The target was a rhodanese domain-containing protein from Coccinellidae: MLSASFNRLVRLQNRVMSTLVSTFQDVRSAKSKNILVIDVREPQELQETGQIEGSVNIPVDVLEQVFSNFSTEKFKSVYGENKPDFDTPMIVSCRSGKRSLLSQDILKKLGYKNVSNYSGGWLDWEKNINQN

The starting binder was a nanobody (VHH): QVQLQESGGGLVQAGGSLRLSCAGSGRTSDIYYTAWFRQAPGKEREFVSSINLLFGKIVYRDSVKGRFTIARDNAANAVYLQMNSLKPEDTAVYYCAAVLYRSNQFYWGQGTQVTVSS

Structure prediction before any mutation:
Amino acid sequence: MLSASFNRLVRLQNRVMSTLVSTFQDVRSAKSKNILVIDVREPQELQETGQIEGSVNIPVDVLEQVFSNFSTEKFKSVYGENKPDFDTPMIVSCRSGKRSLLSQDILKKLGYKNVSNYSGGWLDWEKNINQN
Amino acid sequence: QVQLQESGGGLVQAGGSLRLSCAGSGRTSDIYYTAWFRQAPGKEREFVSSINLLFGKIVYRDSVKGRFTIARDNAANAVYLQMNSLKPEDTAVYYCAAVLYRSNQFYWGQGTQVTVSS
Repeated sequence: MLSASFNRLVRLQNRVMSTLVSTFQDVRSAKSKNILVIDVREPQELQETGQIEGSVNIPVDVLEQVFSNFSTEKFKSVYGENKPDFDTPMIVSCRSGKRSLLSQDILKKLGYKNVSNYSGGWLDWEKNINQN
Repeated sequence: QVQLQESGGGLVQAGGSLRLSCAGSGRTSDIYYTAWFRQAPGKEREFVSSINLLFGKIVYRDSVKGRFTIARDNAANAVYLQMNSLKPEDTAVYYCAAVLYRSNQFYWGQGTQVTVSS
């Protein structure tokens, strides 16, 4: 039987290895740091709520195909931003963290090493930008 | 940069069919997402169906799945919504919408009225 200390260590390692998380401040400063923010919601959701300034919209259902199949030239043509290379940091966001967590996993499986999840998503963004 | 014009709306009995068309002009070759929305009086505009043109991914609102079909004719620069088994709840102004490459905003048509009588 595994000890409680060993199980805790394994759980901690798995959290570190599987998740890189961004905060509201990380996302707010991303544009000035040239860190691409990808909104993986459907376009109609962005129409309904608004969108994080400077983000590009790539729905989760097409994310793998875009990153696998688009050249740097095609990516720039469609989204107006440089396609990240495998070492370039980027942040994924959705409404509440579920789709962006899936998106982080998709991109990591394609070989992208520095993909961060804005786990609070649009809900957290909206709350923070509306504070007085 | 793109203009959209809906047509094909009208009055139909419940259980009937209508086919909506959305004709585009201007920078139509730059459209990568097209959709239908609808708005009933006193209600918010709601999503109906979409095509992501980059890979042909189609989405339907659950309440129309199996009854409505979205399709695009690239040669005609047109998007269609075939609406079958219409219900009074489908009564609304239907709007065609598009998103272009490098753009974050929707371009909207003028809308076409669909009225389904019980």

The site was largely helical and included target residues P43, Q44 and Q47, a mostly nonpolar patch around V62, F70 and V78, and the acidic E42 and D61. Numbering is sequential along each chain rather than by an antibody scheme, and all substitutions were in the binder. All structures and outcomes were computed from predictions of the binding interface, and none was measured.

## Design 1: F55Y/F106I

Binder F55 in CDR2 had rested against target V62, Q65, V66 and F70, and F106 in CDR3 against target P43 and Q47. F55Y/F106I gave a poorer predicted binder than the start. The variant could not be placed reliably, and the effects of the two substitutions could not be separated.

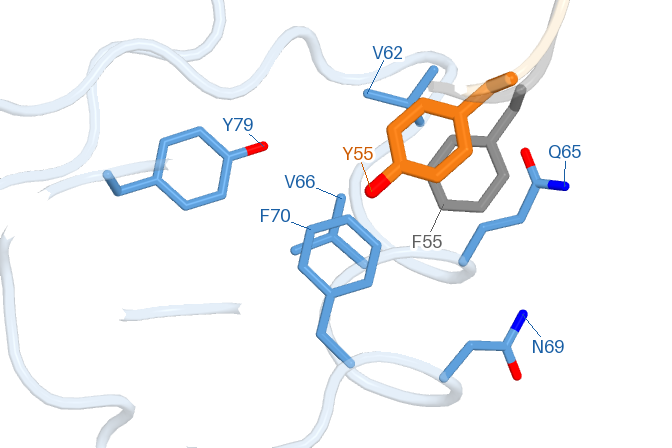
F55Y, overlaid on the earlier pose near target V62, Q65, V66 and F70, with the old side chain gray, the new one orange and target residues blue. In every panel, a dashed line is a polar contact in that particular model; the text follows the consensus of the predictions, so the two can differ.

## Design 2: Q105N

Q105N shortened a CDR3 side chain that had no consistent contact with the target. The modelled interface improved, and this design became the running best. N105 also lacked a stable partner, so the contacts did not explain the gain.

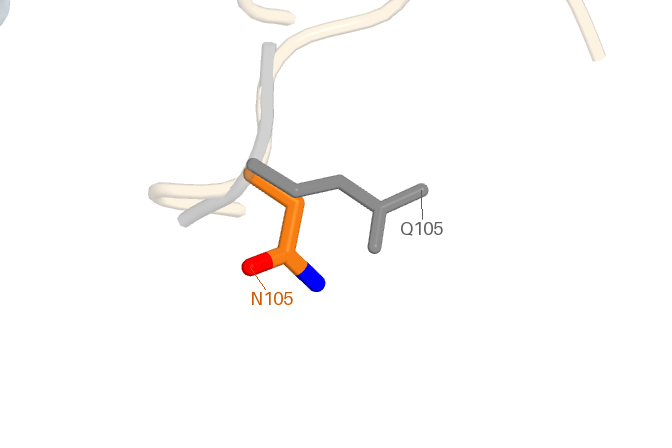
Q105N, with no target residue near enough to draw.

## Design 3: K57R

K57R replaced a CDR2 lysine that formed a salt bridge with target D61. The result was a poorer predicted binder and was not kept. Although arginine preserved the positive charge, the binding arrangement became uncertain, leaving the cause unclear.

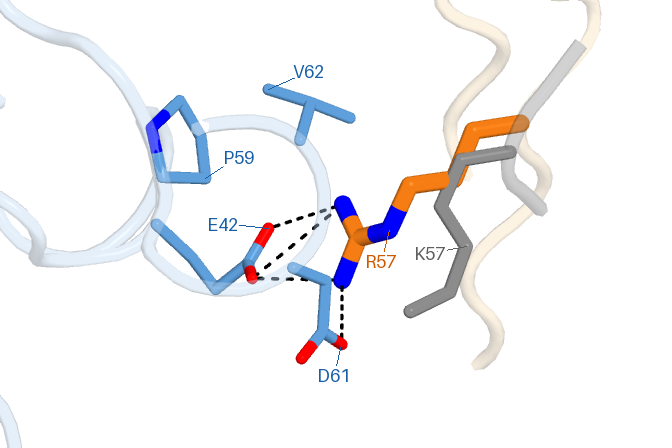
K57R beside target E42, P59, D61 and V62.

## Design 4: Y33W

Y33W enlarged a CDR1 residue that lay against target P43 and hydrogen-bonded to Q44. The modelled interface deteriorated sharply, and no dependable pose emerged. Tryptophan lacks the tyrosine hydroxyl, and its double ring may have fitted poorly beside the proline.

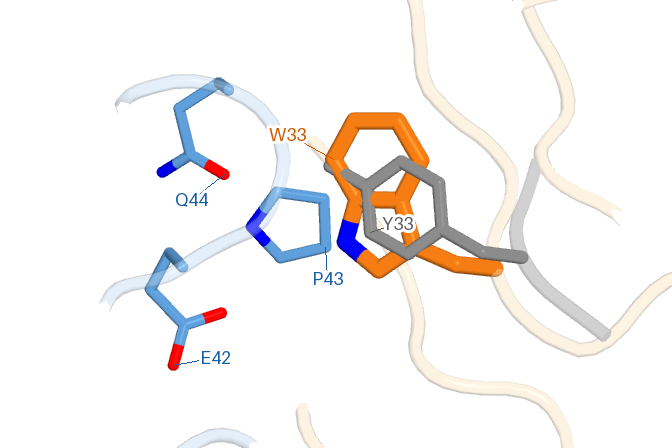
Y33W beside target E42, P43 and Q44.

## Design 5: F55V/K57R

F55V/K57R changed both the ring touching target V62, Q65, V66 and F70 and the lysine paired with target D61. This was a better predicted binder, and both substitutions were carried forward.

V55 still touched target V62 and Q65, while R57 formed salt bridges with both E42 and D61, as its broad guanidinium group allows. Binder Y32 also gained contact with target V78. Since K57R alone had been unfavorable, the smaller residue at 55 may have let the loop settle where arginine could reach both acids.

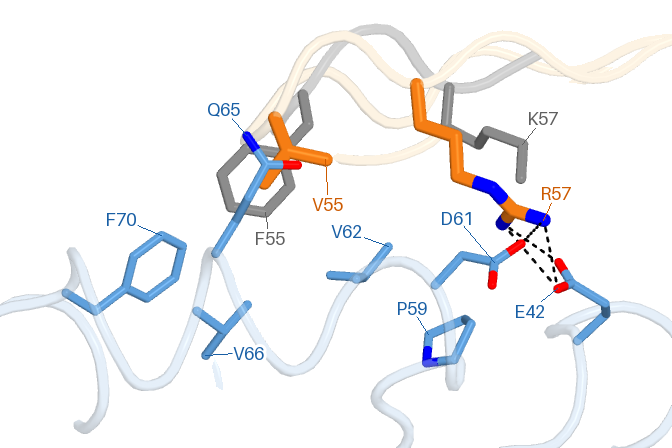
F55V/K57R among target E42, D61, V62, Q65 and F70.

## Design 6: D30E

D30E lengthened an acidic CDR1 residue with no regular target partner. The modelled interface improved, making this the running best. E30 made no lasting contact either, but binder R102 gained a hydrogen bond to the backbone of target S77, suggesting an indirect effect.

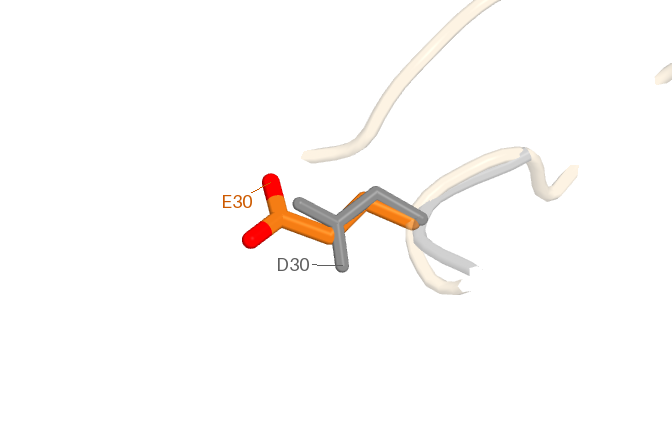
D30E, with no target residue within drawing distance.

## Design 7: N52D/V99I

Before N52D/V99I, binder N52 in CDR2 only grazed target V62, and V99 in CDR3 had no persistent contact. The pair produced a better predicted binder and was retained. D52 did not engage the target, whereas I99 reached target P43. Isoleucine's extra carbon plausibly filled space beside the proline ring, although neither substitution was tested alone.

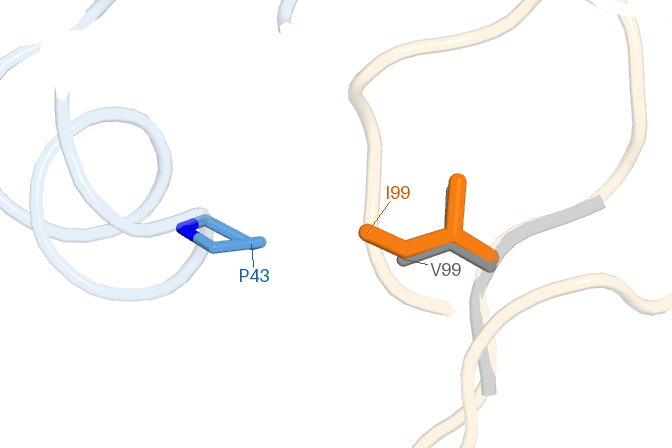
V99I beside target P43.

## Design 8: Y101F/R102K

Y101F/R102K altered adjacent CDR3 residues. Y101 had contacted target S77 and V78, while R102 had touched G80 and hydrogen-bonded to the backbones of S77 and V78. The modelled interface was essentially unchanged, and the running best stood.

F101 kept the same partners, suggesting that the hydroxyl was dispensable. K102 lost the bond to target S77 but touched S77 and G80. It also retained the backbone-to-backbone bond with V78, which requires no particular side-chain group.

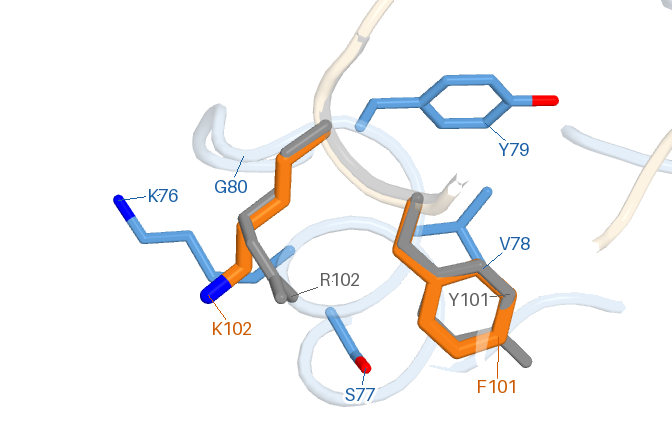
Y101F/R102K along target K76, S77, V78, Y79 and G80.

## Design 9: L54D/F106Y

L54D/F106Y replaced the CDR2 leucine nestled against target F70 and V78 and the phenylalanine covering target P43, Q44 and Q47. The design was a much poorer predicted binder, with no well-defined placement. A carboxylate facing nonpolar residues would probably be costly, but F106Y may also have contributed.

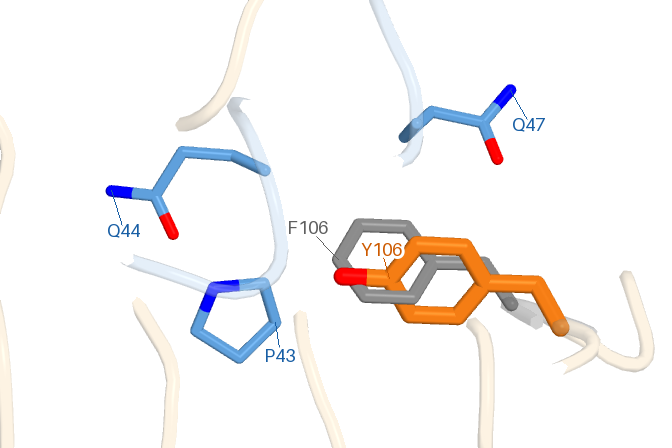
F106Y beside target P43, Q44 and Q47.

## Design 10: V55S

In the running best, binder V55 contacted target V62, Q65 and F70. With V55S, the modelled interface deteriorated. Serine only brushed V62 and Q65 and no longer reached F70, so it was probably too small and polar for this patch.

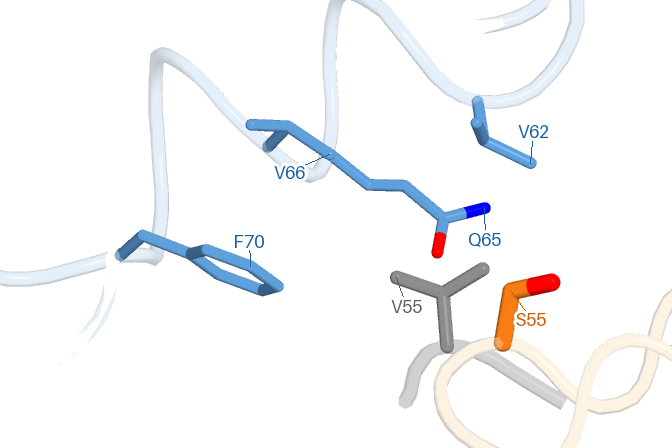
V55S facing target V62, Q65, V66 and F70.

## Design 11: I99T/R102Y

I99T/R102Y replaced the isoleucine on target P43 and the arginine running along target S77, V78 and G80. A much poorer predicted binder resulted.

T99 lost contact with P43. Y102 touched S77 and G80 and kept the backbone bond with V78, but not the bond to S77. Elsewhere, binder Y32 separated from target V78, and binder N104 lost its hydrogen bond to the target N57 backbone. Design 8 had tolerated losing the S77 bond, so weaker packing at 99 or tyrosine's bulk at 102 seemed likelier causes.

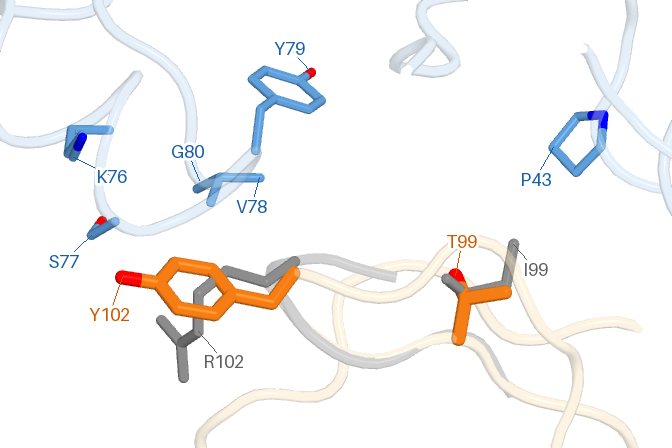
I99T/R102Y with target P43, S77, V78 and G80.

## Design 12: Y33R/F106V

Y33R/F106V removed two aromatic rings from target P43, of which F106 also met Q44 and Q47. The modelled interface deteriorated markedly, and the new contacts could not be assigned with confidence. Loss of flat packing surfaces around the proline was a plausible cause, though each substitution's share was unknown.

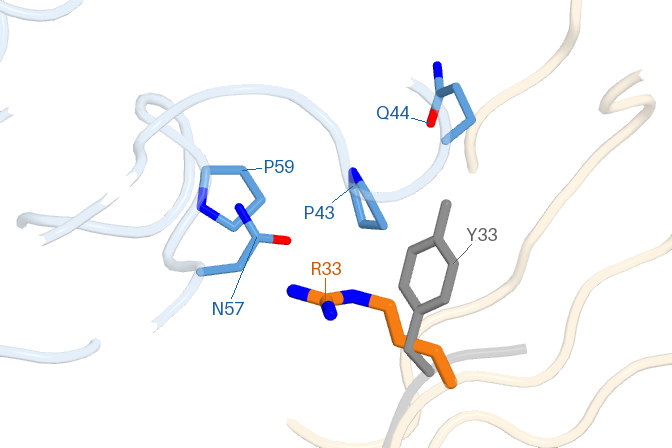
Y33R near target P43, Q44, N57 and P59.

## Design 13: V55F/F106Y

V55F/F106Y restored the original ring where valine touched target V62, Q65 and F70, and added a hydroxyl to the ring on target P43, Q44 and Q47. This was a far poorer predicted binder.

F55 additionally reached target V66, and Y106 hydrogen-bonded to the Q44 backbone while staying on P43 and Q47. However, binder R57 lost contact with target V62, as did binder N104 with target L46. The larger side chains may have gained local contacts by displacing their neighbors, but neither could be blamed alone.

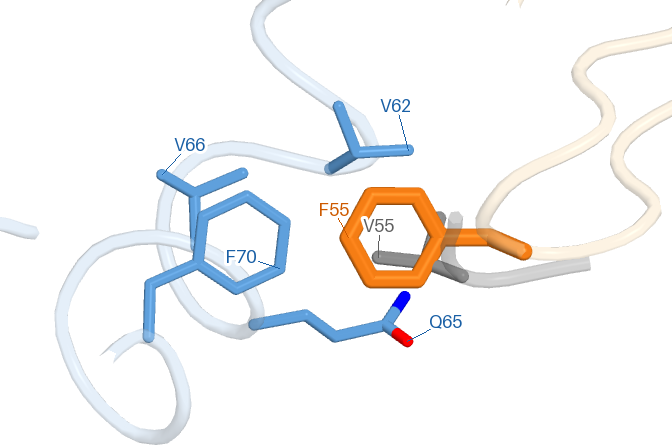
V55F facing target V62, Q65, V66 and F70.

## Design 14: F106M

F106M exchanged the ring on target P43, Q44 and Q47 for a flexible, nonpolar chain. Predicted binding was about the same, and the substitution was not adopted. M106 held P43 and Q47 but not Q44, while binder N104 gained packing against target N57. An aromatic ring therefore appeared unnecessary at 106.

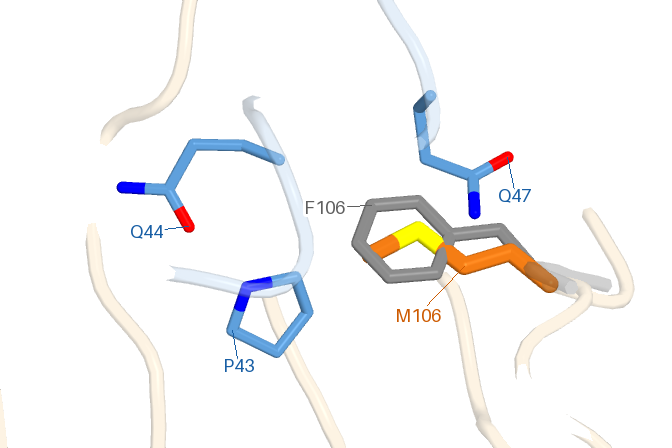
F106M beside target P43, Q44 and Q47.

## Design 15: L54F

L54F enlarged the side chain lying against target F70 and V78. The modelled interface deteriorated, so leucine stayed. F54 kept both partners and also reached target K74, so lost contacts did not explain the result. Leucine's branched shape may simply have fitted better than a rigid ring.

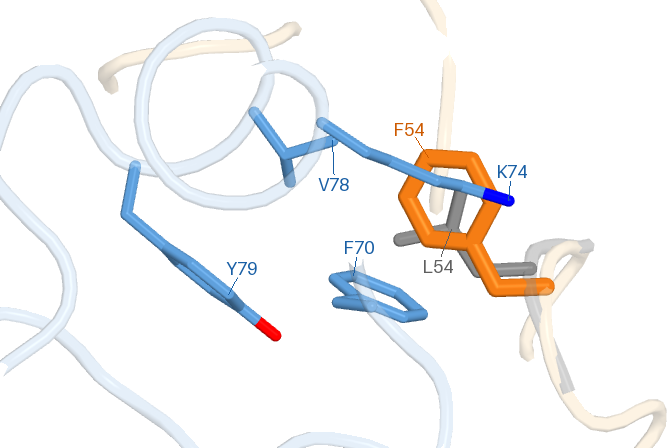
L54F near target F70, K74, V78 and Y79.

## Final design and target preferences

Design 7 was the best overall and a far better predicted binder than the start. It carried D30E/N52D/F55V/K57R/V99I/Q105N, and its interface was modelled with confidence.

Final sequence: QVQLQESGGGLVQAGGSLRLSCAGSGRTSEIYYTAWFRQAPGKEREFVSSIDLLVGRIVYRDSVKGRFTIARDNAANAVYLQMNSLKPEDTAVYYCAAILYRSNNFYWGQGTQVTVSS

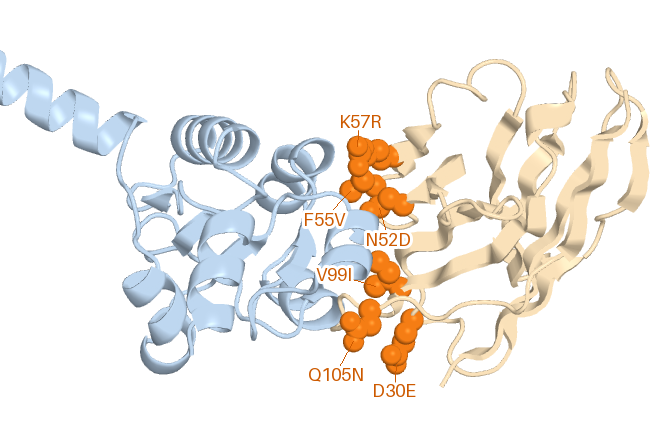
The final complex, with the target pale blue, the binder pale orange and side chains that differ from the start as orange spheres.

The predictions favored nonpolar packing around target P43, supplied by binder Y33, I99 and F106, with methionine tolerated at 106. Binder framework residues F37 and F47 met target Q44, and W108 met Q47. On the target's V62, F70 and V78 patch, they favored medium-sized aliphatic residues, leucine at 54 and valine at 55. Arginine at 57 bridged target E42 and D61, but was favored only alongside V55.

In CDR3, an aromatic residue at 101 and a long basic residue at 102 suited the target stretch from S77 to G80, while binder N104 hydrogen-bonded to target Q51 and the S55 and N57 backbones. Binder E30 and N105 were favored without stable contacts of their own.

The predictions argued against tryptophan at 33, phenylalanine at 54 and serine at 55, each tested alone. Less directly, paired substitutions cautioned against charge at 33 or 54, aromatics at 55, threonine at 99, tyrosine at 102, and tyrosine or β-branched residues at 106. Overall, they favored side chains that fitted together with their neighbors over those that merely touched more of the target.